Designing a nanobody against an Arm DNA-binding domain

The chemical problem at this site is that greasy and charged groups lie side by side. The target, an Arm DNA-binding domain-containing protein from Muribaculaceae, offers methionines and isoleucines where a helix meets neighbouring strands, with aspartates and polar loops close by. A binder has to cover the hydrophobic surface without leaving buried charges unpartnered. All structures and outcomes here are computed, and none has been tested by experiment.

Target sequence: MSKSTLKIRFFLRRNHVYADGTCCIMTRITINGENTNFSSKLNVNPKLWDTKQGKVSGKSKVATELNGLMSDMESSIRQMYFDSTTVRDSRYSLKK

Starting nanobody: QVKLEESGGGSVQAGGSLRLSCAASGHIPSNPIMGWFRQVPGKEREGVARILTIIGFPWYADSVRDRFTISQDNAKNTVYLQMNSLKLEDTAIYYCTLNRRYYAPSSLSDSVWGQGTQVTVSS

Predicted starting complex, target first:
Amino acid sequence: MSKSTLKIRFFLRRNHVYADGTCCIMTRITINGENTNFSSKLNVNPKLWDTKQGKVSGKSKVATELNGLMSDMESSIRQMYFDSTTVRDSRYSLKK
Amino acid sequence: QVKLEESGGGSVQAGGSLRLSCAASGHIPSNPIMGWFRQVPGKEREGVARILTIIGFPWYADSVRDRFTISQDNAKNTVYLQMNSLKLEDTAIYYCTLNRRYYAPSSLSDSVWGQGTQVTVSS
């Protein structure tokens, strides 16, 4: 158990389609084999979703913006997870 | 600028519970990371629990996992730390923190810290 694993995947919640035809993009976070799902608060037309890559297809403005937001979210999760697990927090005690 | 108001500290016997609150006010950045660090005098601060408020993803230090629960009420810009099964080693000053989200390495982590609240656990 000494090694921690963190996996982040995005998928669509296809069992609920909003009136405008979109589905919620879900964030699956797996820590040491345990899955937890969170709403990303983002929606997309399921016809645009690439299930294998877990991202929005193509290079349209919509795809670029949504994929960028998802990438930023993944980075925030990783950074919070790894920054918070370090025991060396002297950076917070050095005030300028 | 952002201000943090902490509350809920105090004294409790081992095995007891306390609930800390931290309310943010002022110019709150969007989707911050909020949480607590704690410090025993003479020792370095250590992280206790944090939450990525945009999705509610929590992090806990190993020493408090399964005993402490962090939660949020975004309508009130407030986070809560429910501390159960308190131990003598949980005695510390608890500091609420707020950070802008961690998106880019070029953005230095700008932390806002509360004034600290004492938690004392006695036998």

Numbering runs sequentially along each chain rather than by an antibody scheme. Edited residues always belong to the binder, and the residues they touch belong to the target.

Trial 1. Ile33Val shortens a CDR1 side chain resting on target Met80, and Arg50Lys replaces a CDR2 arginine that touches Met80 and hydrogen-bonds to Ser84. The binder carrying both is predicted to outperform the starting design by a wide margin, and both are kept. Val33 still meets Met80, while Lys50 forms salt bridges with Asp83 and Asp89 and touches Tyr92. The binder resettles, bringing its Trp59 against target Met80. Charge pairing is a plausible cause, though the two edits cannot be separated.

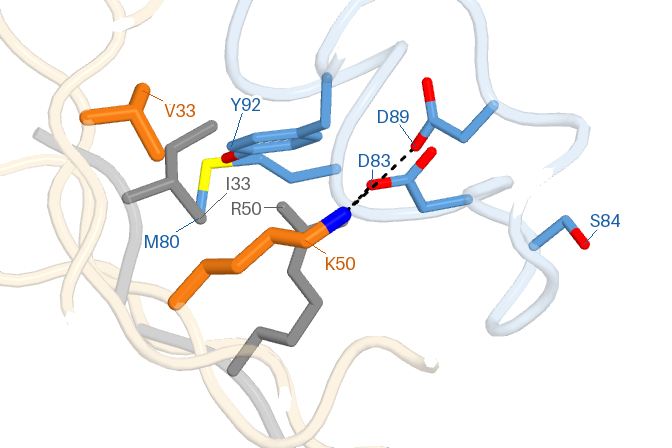
Arg50Lys and Ile33Val near target Met80, Asp83, Ser84, Asp89 and Tyr92, with old side chains gray, new ones orange and target residues blue. Each close-up shows one of several predicted models, with close polar atoms joined by dashes; the text goes by what most predictions agree on, which may be fewer bonds.

Trial 2. Ser30Arg replaces a CDR1 serine that grazes target Leu69, and Leu108Arg a CDR3 leucine with no lasting contact. Against the best design so far, this variant loses on predicted affinity and is dropped. Arg30 lies against Leu69 and Arg108 finds no partner. The binder moves, and its Val33, Trp59 and Tyr103 each give up an interaction, which may outweigh the gain.

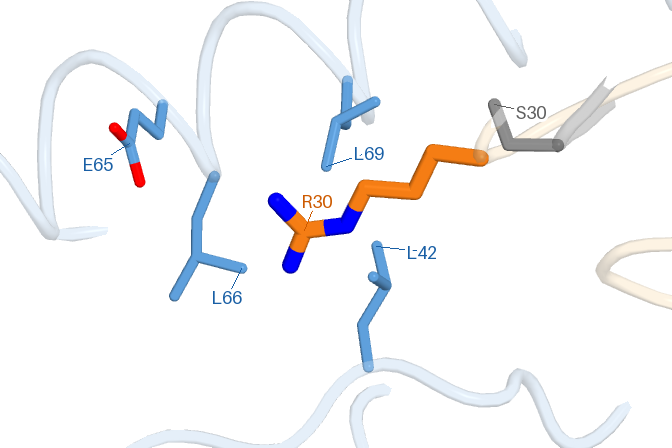
Ser30Arg near target Leu42, Glu65, Leu66 and Leu69.

Trial 3. Ser30Arg and Leu108Arg return with Asn31Ile, at a CDR1 asparagine that only brushes target Leu69 and Asp72. The predicted effect on binding is favorable, and all three are carried forward. The arginines behave as before, but the binder holds its position and its Ile31 sits against Asp72 and Met73. Comparison with trial 2 credits the isoleucine, at least alongside these arginines, probably because it adds nonpolar contact along the helix.

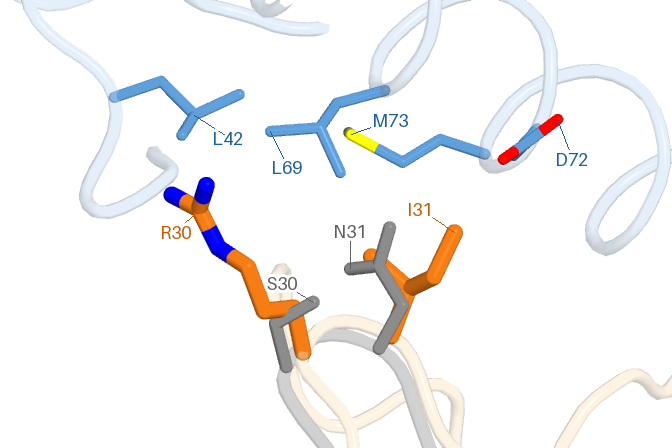
Asn31Ile and Ser30Arg near target Leu42, Leu69, Asp72 and Met73.

Trial 4. Lys50Phe replaces the lysine paired with target Asp83. This binder is predicted to underperform the best design so far. The ring scarcely reaches Met80, and binder Val33 and Ile54 lose hydrophobic contacts as the complex rearranges. An uncharged ring seems a poor exchange for the salt bridge.

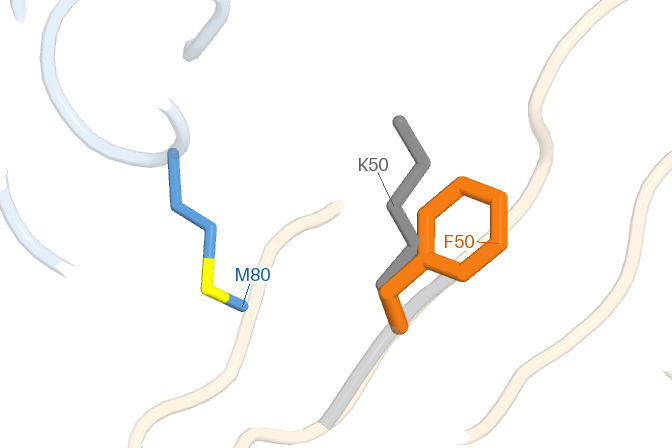
Lys50Phe near target Met80, with the old binder laid onto the new pose.

Trial 5. Lys50Arg alters the same partner of Asp83, Ile54Pro replaces a CDR2 residue lying on target Leu42 and Met73, and Ser107Ala changes a CDR3 residue without steady contacts. The variant comes out behind on predicted affinity. Arg50 makes no salt bridge, Pro54 meets Lys41 instead, and Ala107 stays free. Binder Ile55 also leaves target Thr27 and Ser40. Either CDR2 edit could have unsettled the loop.

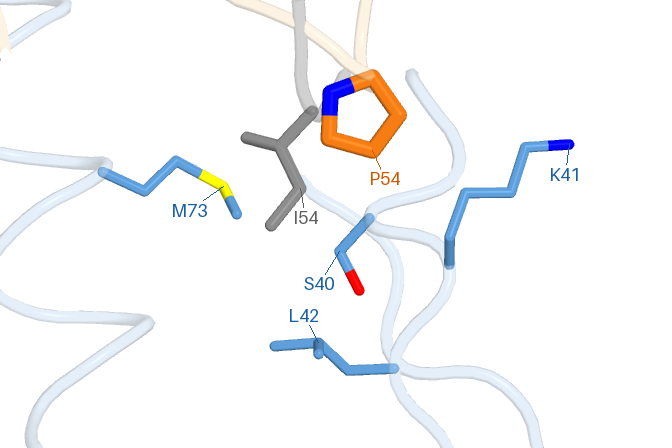
Ile54Pro near target Ser40, Lys41, Leu42 and Met73.

Trial 6. Phe57Pro removes a CDR2 ring nestled among target Ile29, Phe38, Ile77 and Met80. The computed effect on binding is strongly unfavorable. No reliable complex emerges, so there are no new contacts to read. Proline both removes bulk and restricts the backbone, and either could matter.

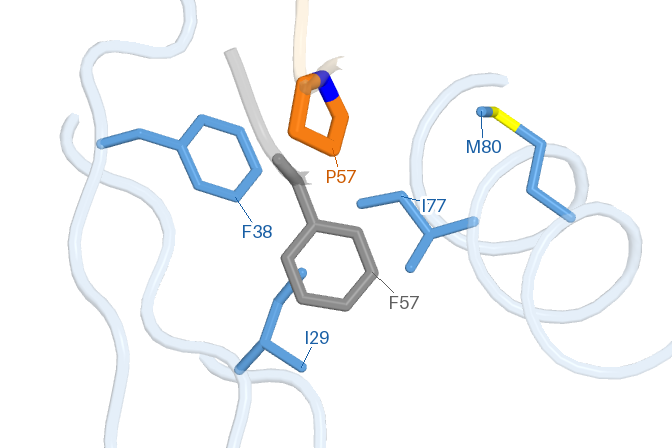
Phe57Pro near target Ile29, Phe38, Ile77 and Met80.

Trial 7. Ile55Phe enlarges a CDR2 residue touching target Thr27, Phe38, Ser40 and Ile77. Tyr102Leu replaces a CDR3 tyrosine that covers Gln79 and Met80 and hydrogen-bonds to Asp83, while Arg108Asp reverses an unpartnered charge. This binder is predicted to fall far short of the best design so far, and it cannot be placed with confidence. Crowding at 55 and the lost hydrogen bond at 102 are both possible causes.

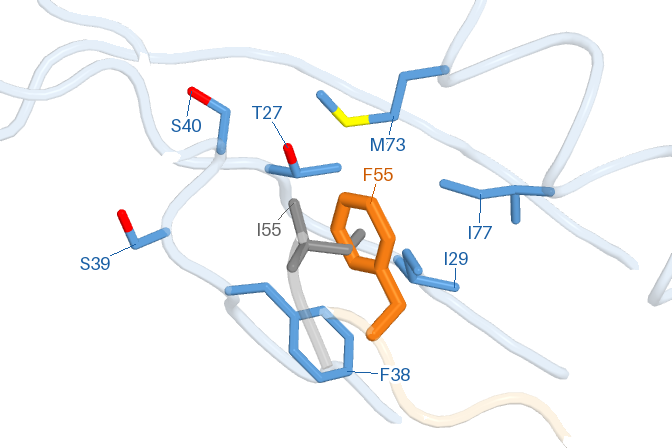
Ile55Phe near target Thr27, Ile29, Phe38, Ser40, Met73 and Ile77.

Trial 8. Gly56Ile adds bulk where CDR2 skims target Phe38. Trp59Lys replaces a ring that lies against Met80 and Asp83 and hydrogen-bonds to the Met80 backbone, and Tyr103His shrinks a CDR3 ring spanning Asp72, Ser75 and Ser76. The variant loses heavily on predicted affinity, again without a trustworthy binding mode. Two aromatic contacts and a flexible glycine change at once, so the blame cannot be assigned.

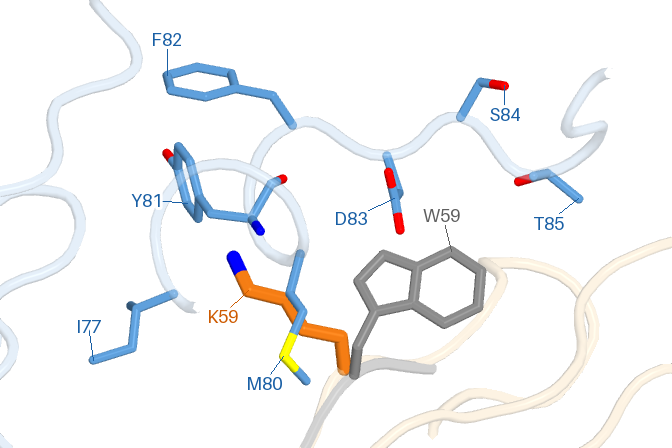
Trp59Lys near target Met80, Tyr81, Asp83, Ser84 and Thr85, with the variant laid onto the earlier design's pose.

Trial 9. Leu52Asp puts a charge where CDR2 meets target Ser76, Ile77 and Met80. Trp59Leu removes the ring beside Met80 and Asp83, and Ser111Tyr enlarges a CDR3 residue just brushing Leu94. The predicted effect is very unfavorable. Asp52 hardly engages its neighbours. In the rearranged complex, Leu59 touches Met80, Tyr81, Tyr92 and Ser93, and Tyr111 hydrogen-bonds to Asp83, but binder Arg30 and Ile54 lose contacts. A carboxylate facing nonpolar surface is one likely cost.

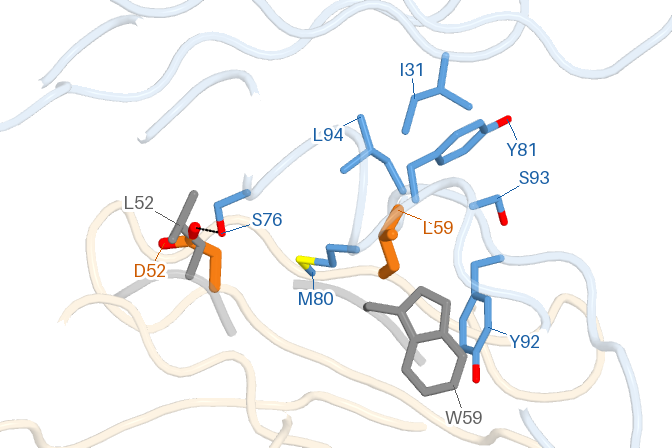
Trp59Leu and Leu52Asp near target Ser76, Met80, Tyr81, Tyr92 and Ser93.

Trial 10. Tyr102Asn shortens the residue that covers target Gln79 and Met80 and bonds to Asp83. This binder is expected to bind less well than the best design so far. Asn102 only grazes Ser76 and Gln79, and binder Tyr103 slips off Ser75. Asparagine is polar, but apparently too short to do the tyrosine's work.

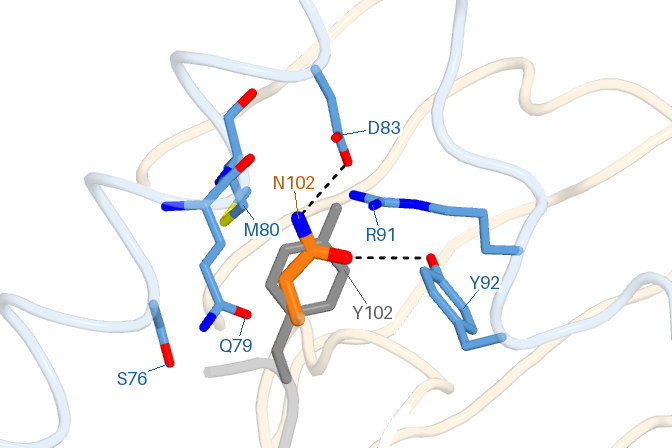
Tyr102Asn near target Ser76, Gln79, Met80 and Asp83.

Trial 11. Phe57Val puts a small hydrophobe in place of the ring among target Ile29, Phe38, Ile77 and Met80. The variant loses by a large margin on predicted affinity. Valine makes only glancing contacts, and binder Ile54 and Ile55 are displaced. Since valine fares badly without proline's backbone restriction, the ring's bulk probably matters in itself.

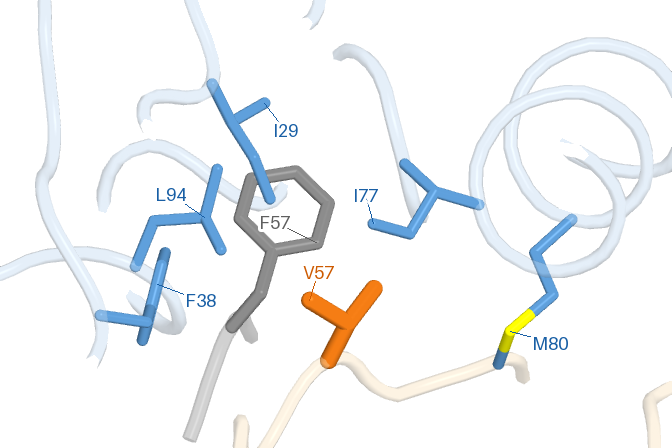
Phe57Val near target Ile29, Phe38, Ile77, Met80 and Leu94.

Trial 12. Tyr102Phe removes just the hydroxyl from the tyrosine bonded to target Asp83. The computed effect on binding is unfavorable. The ring keeps Gln79 and Met80, and its backbone bonds to Ser76, but the binder shifts and Asp83 loses both this hydrogen bond and its salt bridge to binder Lys50. Together with trial 10, this suggests that the position needs a polar tip on a long ring.

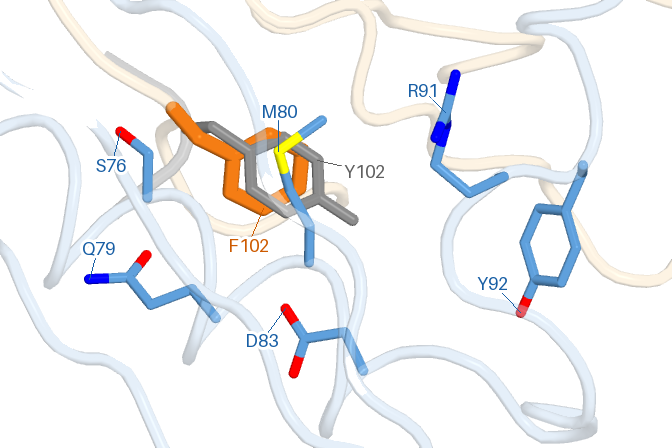
Tyr102Phe near target Ser76, Gln79, Met80 and Asp83.

Trial 13. Lys50Arg changes the cation paired with target Asp83, and Arg108Leu restores leucine at a position without steady contacts. The pair is predicted to underperform the best design so far. Arg50 keeps the salt bridge this time and Leu108 brushes Val87 and Asp89, but binder Tyr102 and Tyr103 each lose a contact. Arginine's bulkier head may fit less well, although the contacts do not settle which edit is responsible.

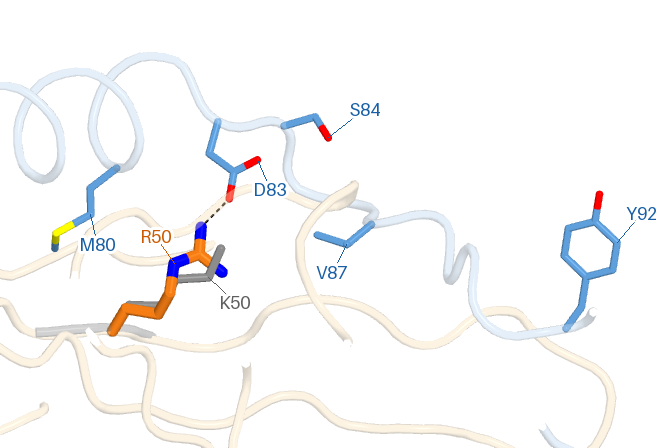
Lys50Arg near target Met80, Asp83, Ser84, Val87 and Tyr92.

Trial 14. Arg30Lys changes the residue on target Leu69, and Ile31Phe enlarges the one on Asp72 and Met73. The variant falls far behind on predicted affinity. Lys30 has no stable partner, Phe31 lies on Leu69 instead, and the salt bridge from binder Lys50 breaks. The ring may be too large for the isoleucine's place, though it was not tried alone.

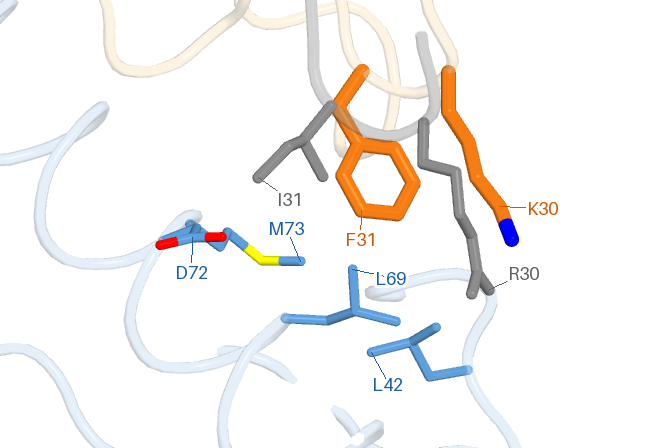
Ile31Phe and Arg30Lys near target Leu42, Leu69, Asp72 and Met73.

Trial 15. Leu52Gln puts an amide where leucine meets target Ser76, Ile77 and Met80, and Ser107Asn alters a residue with no regular partner. The predicted effect is strongly unfavorable. Gln52 hydrogen-bonds to Ser76 and keeps Met80 but loses Ile77, while Asn107 just reaches Gln79. As with aspartate, a polar group at 52 seems unable to replace the nonpolar fit, though both came with other edits.

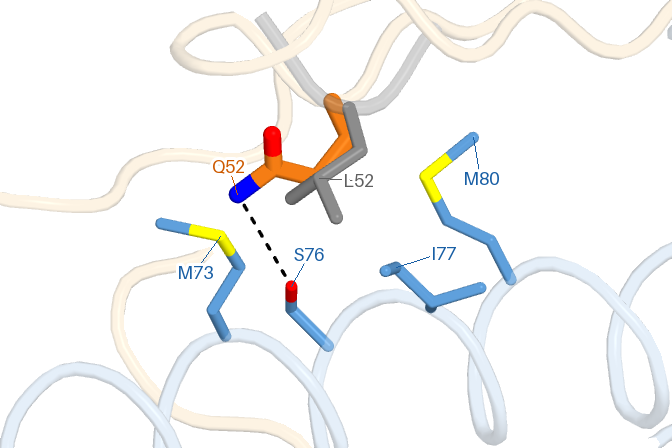
Leu52Gln near target Met73, Ser76, Ile77 and Met80.

Trial 16. Ser111Pro replaces the CDR3 serine that skims target Leu94. This binder is predicted to outperform the best design so far, and the edit is kept. Pro111 rests against Tyr92. Proline often sits well on an aromatic ring, and it may also stiffen the loop.

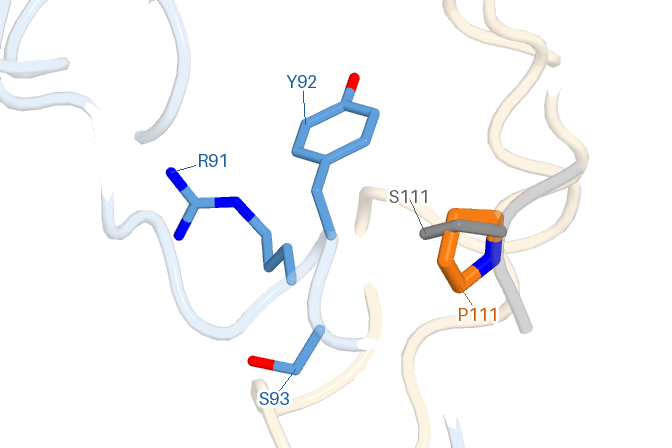
Ser111Pro near target Arg91, Tyr92 and Ser93.

The best design overall carries Ser30Arg, Asn31Ile, Ile33Val, Arg50Lys, Leu108Arg and Ser111Pro. It is predicted to bind far better than the start, with a confidently modelled interface.

Final sequence: QVKLEESGGGSVQAGGSLRLSCAASGHIPRIPVMGWFRQVPGKEREGVAKILTIIGFPWYADSVRDRFTISQDNAKNTVYLQMNSLKLEDTAIYYCTLNRRYYAPSSRSDPVWGQGTQVTVSS

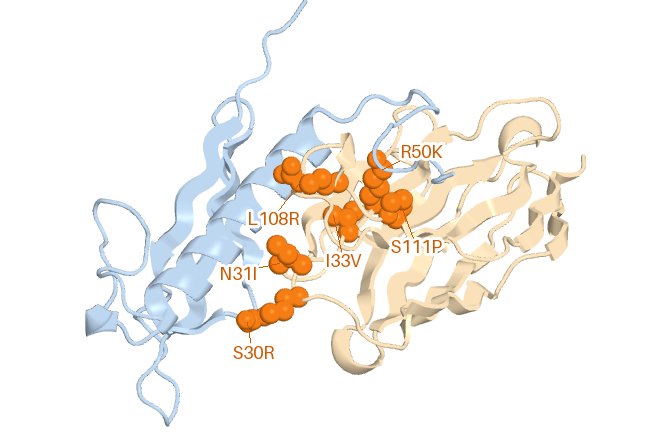
The whole final complex, with the target pale blue, the binder pale orange and side chains that differ from the start as orange spheres.

For this target, the predictions favor a hydrophobic CDR2 over the patch around Phe38, Ile77 and Met80. The binder's Phe57 is the clearest requirement, supported by Leu52, Ile54, Ile55 and Trp59, which were only changed in combinations. Target Asp83 is best met by two binder groups, the amine of Lys50 and the hydroxyl of Tyr102. At the edges, the predictions favor binder Ile31 and Tyr103 along the target helix near Asp72, and binder Pro111 joining Phe37 and Trp113 on target Tyr92. They argue against shrinking 57, dropping the charge at 50 or trimming the tyrosine at 102, and more tentatively against polar side chains at 52 or a large ring at 31.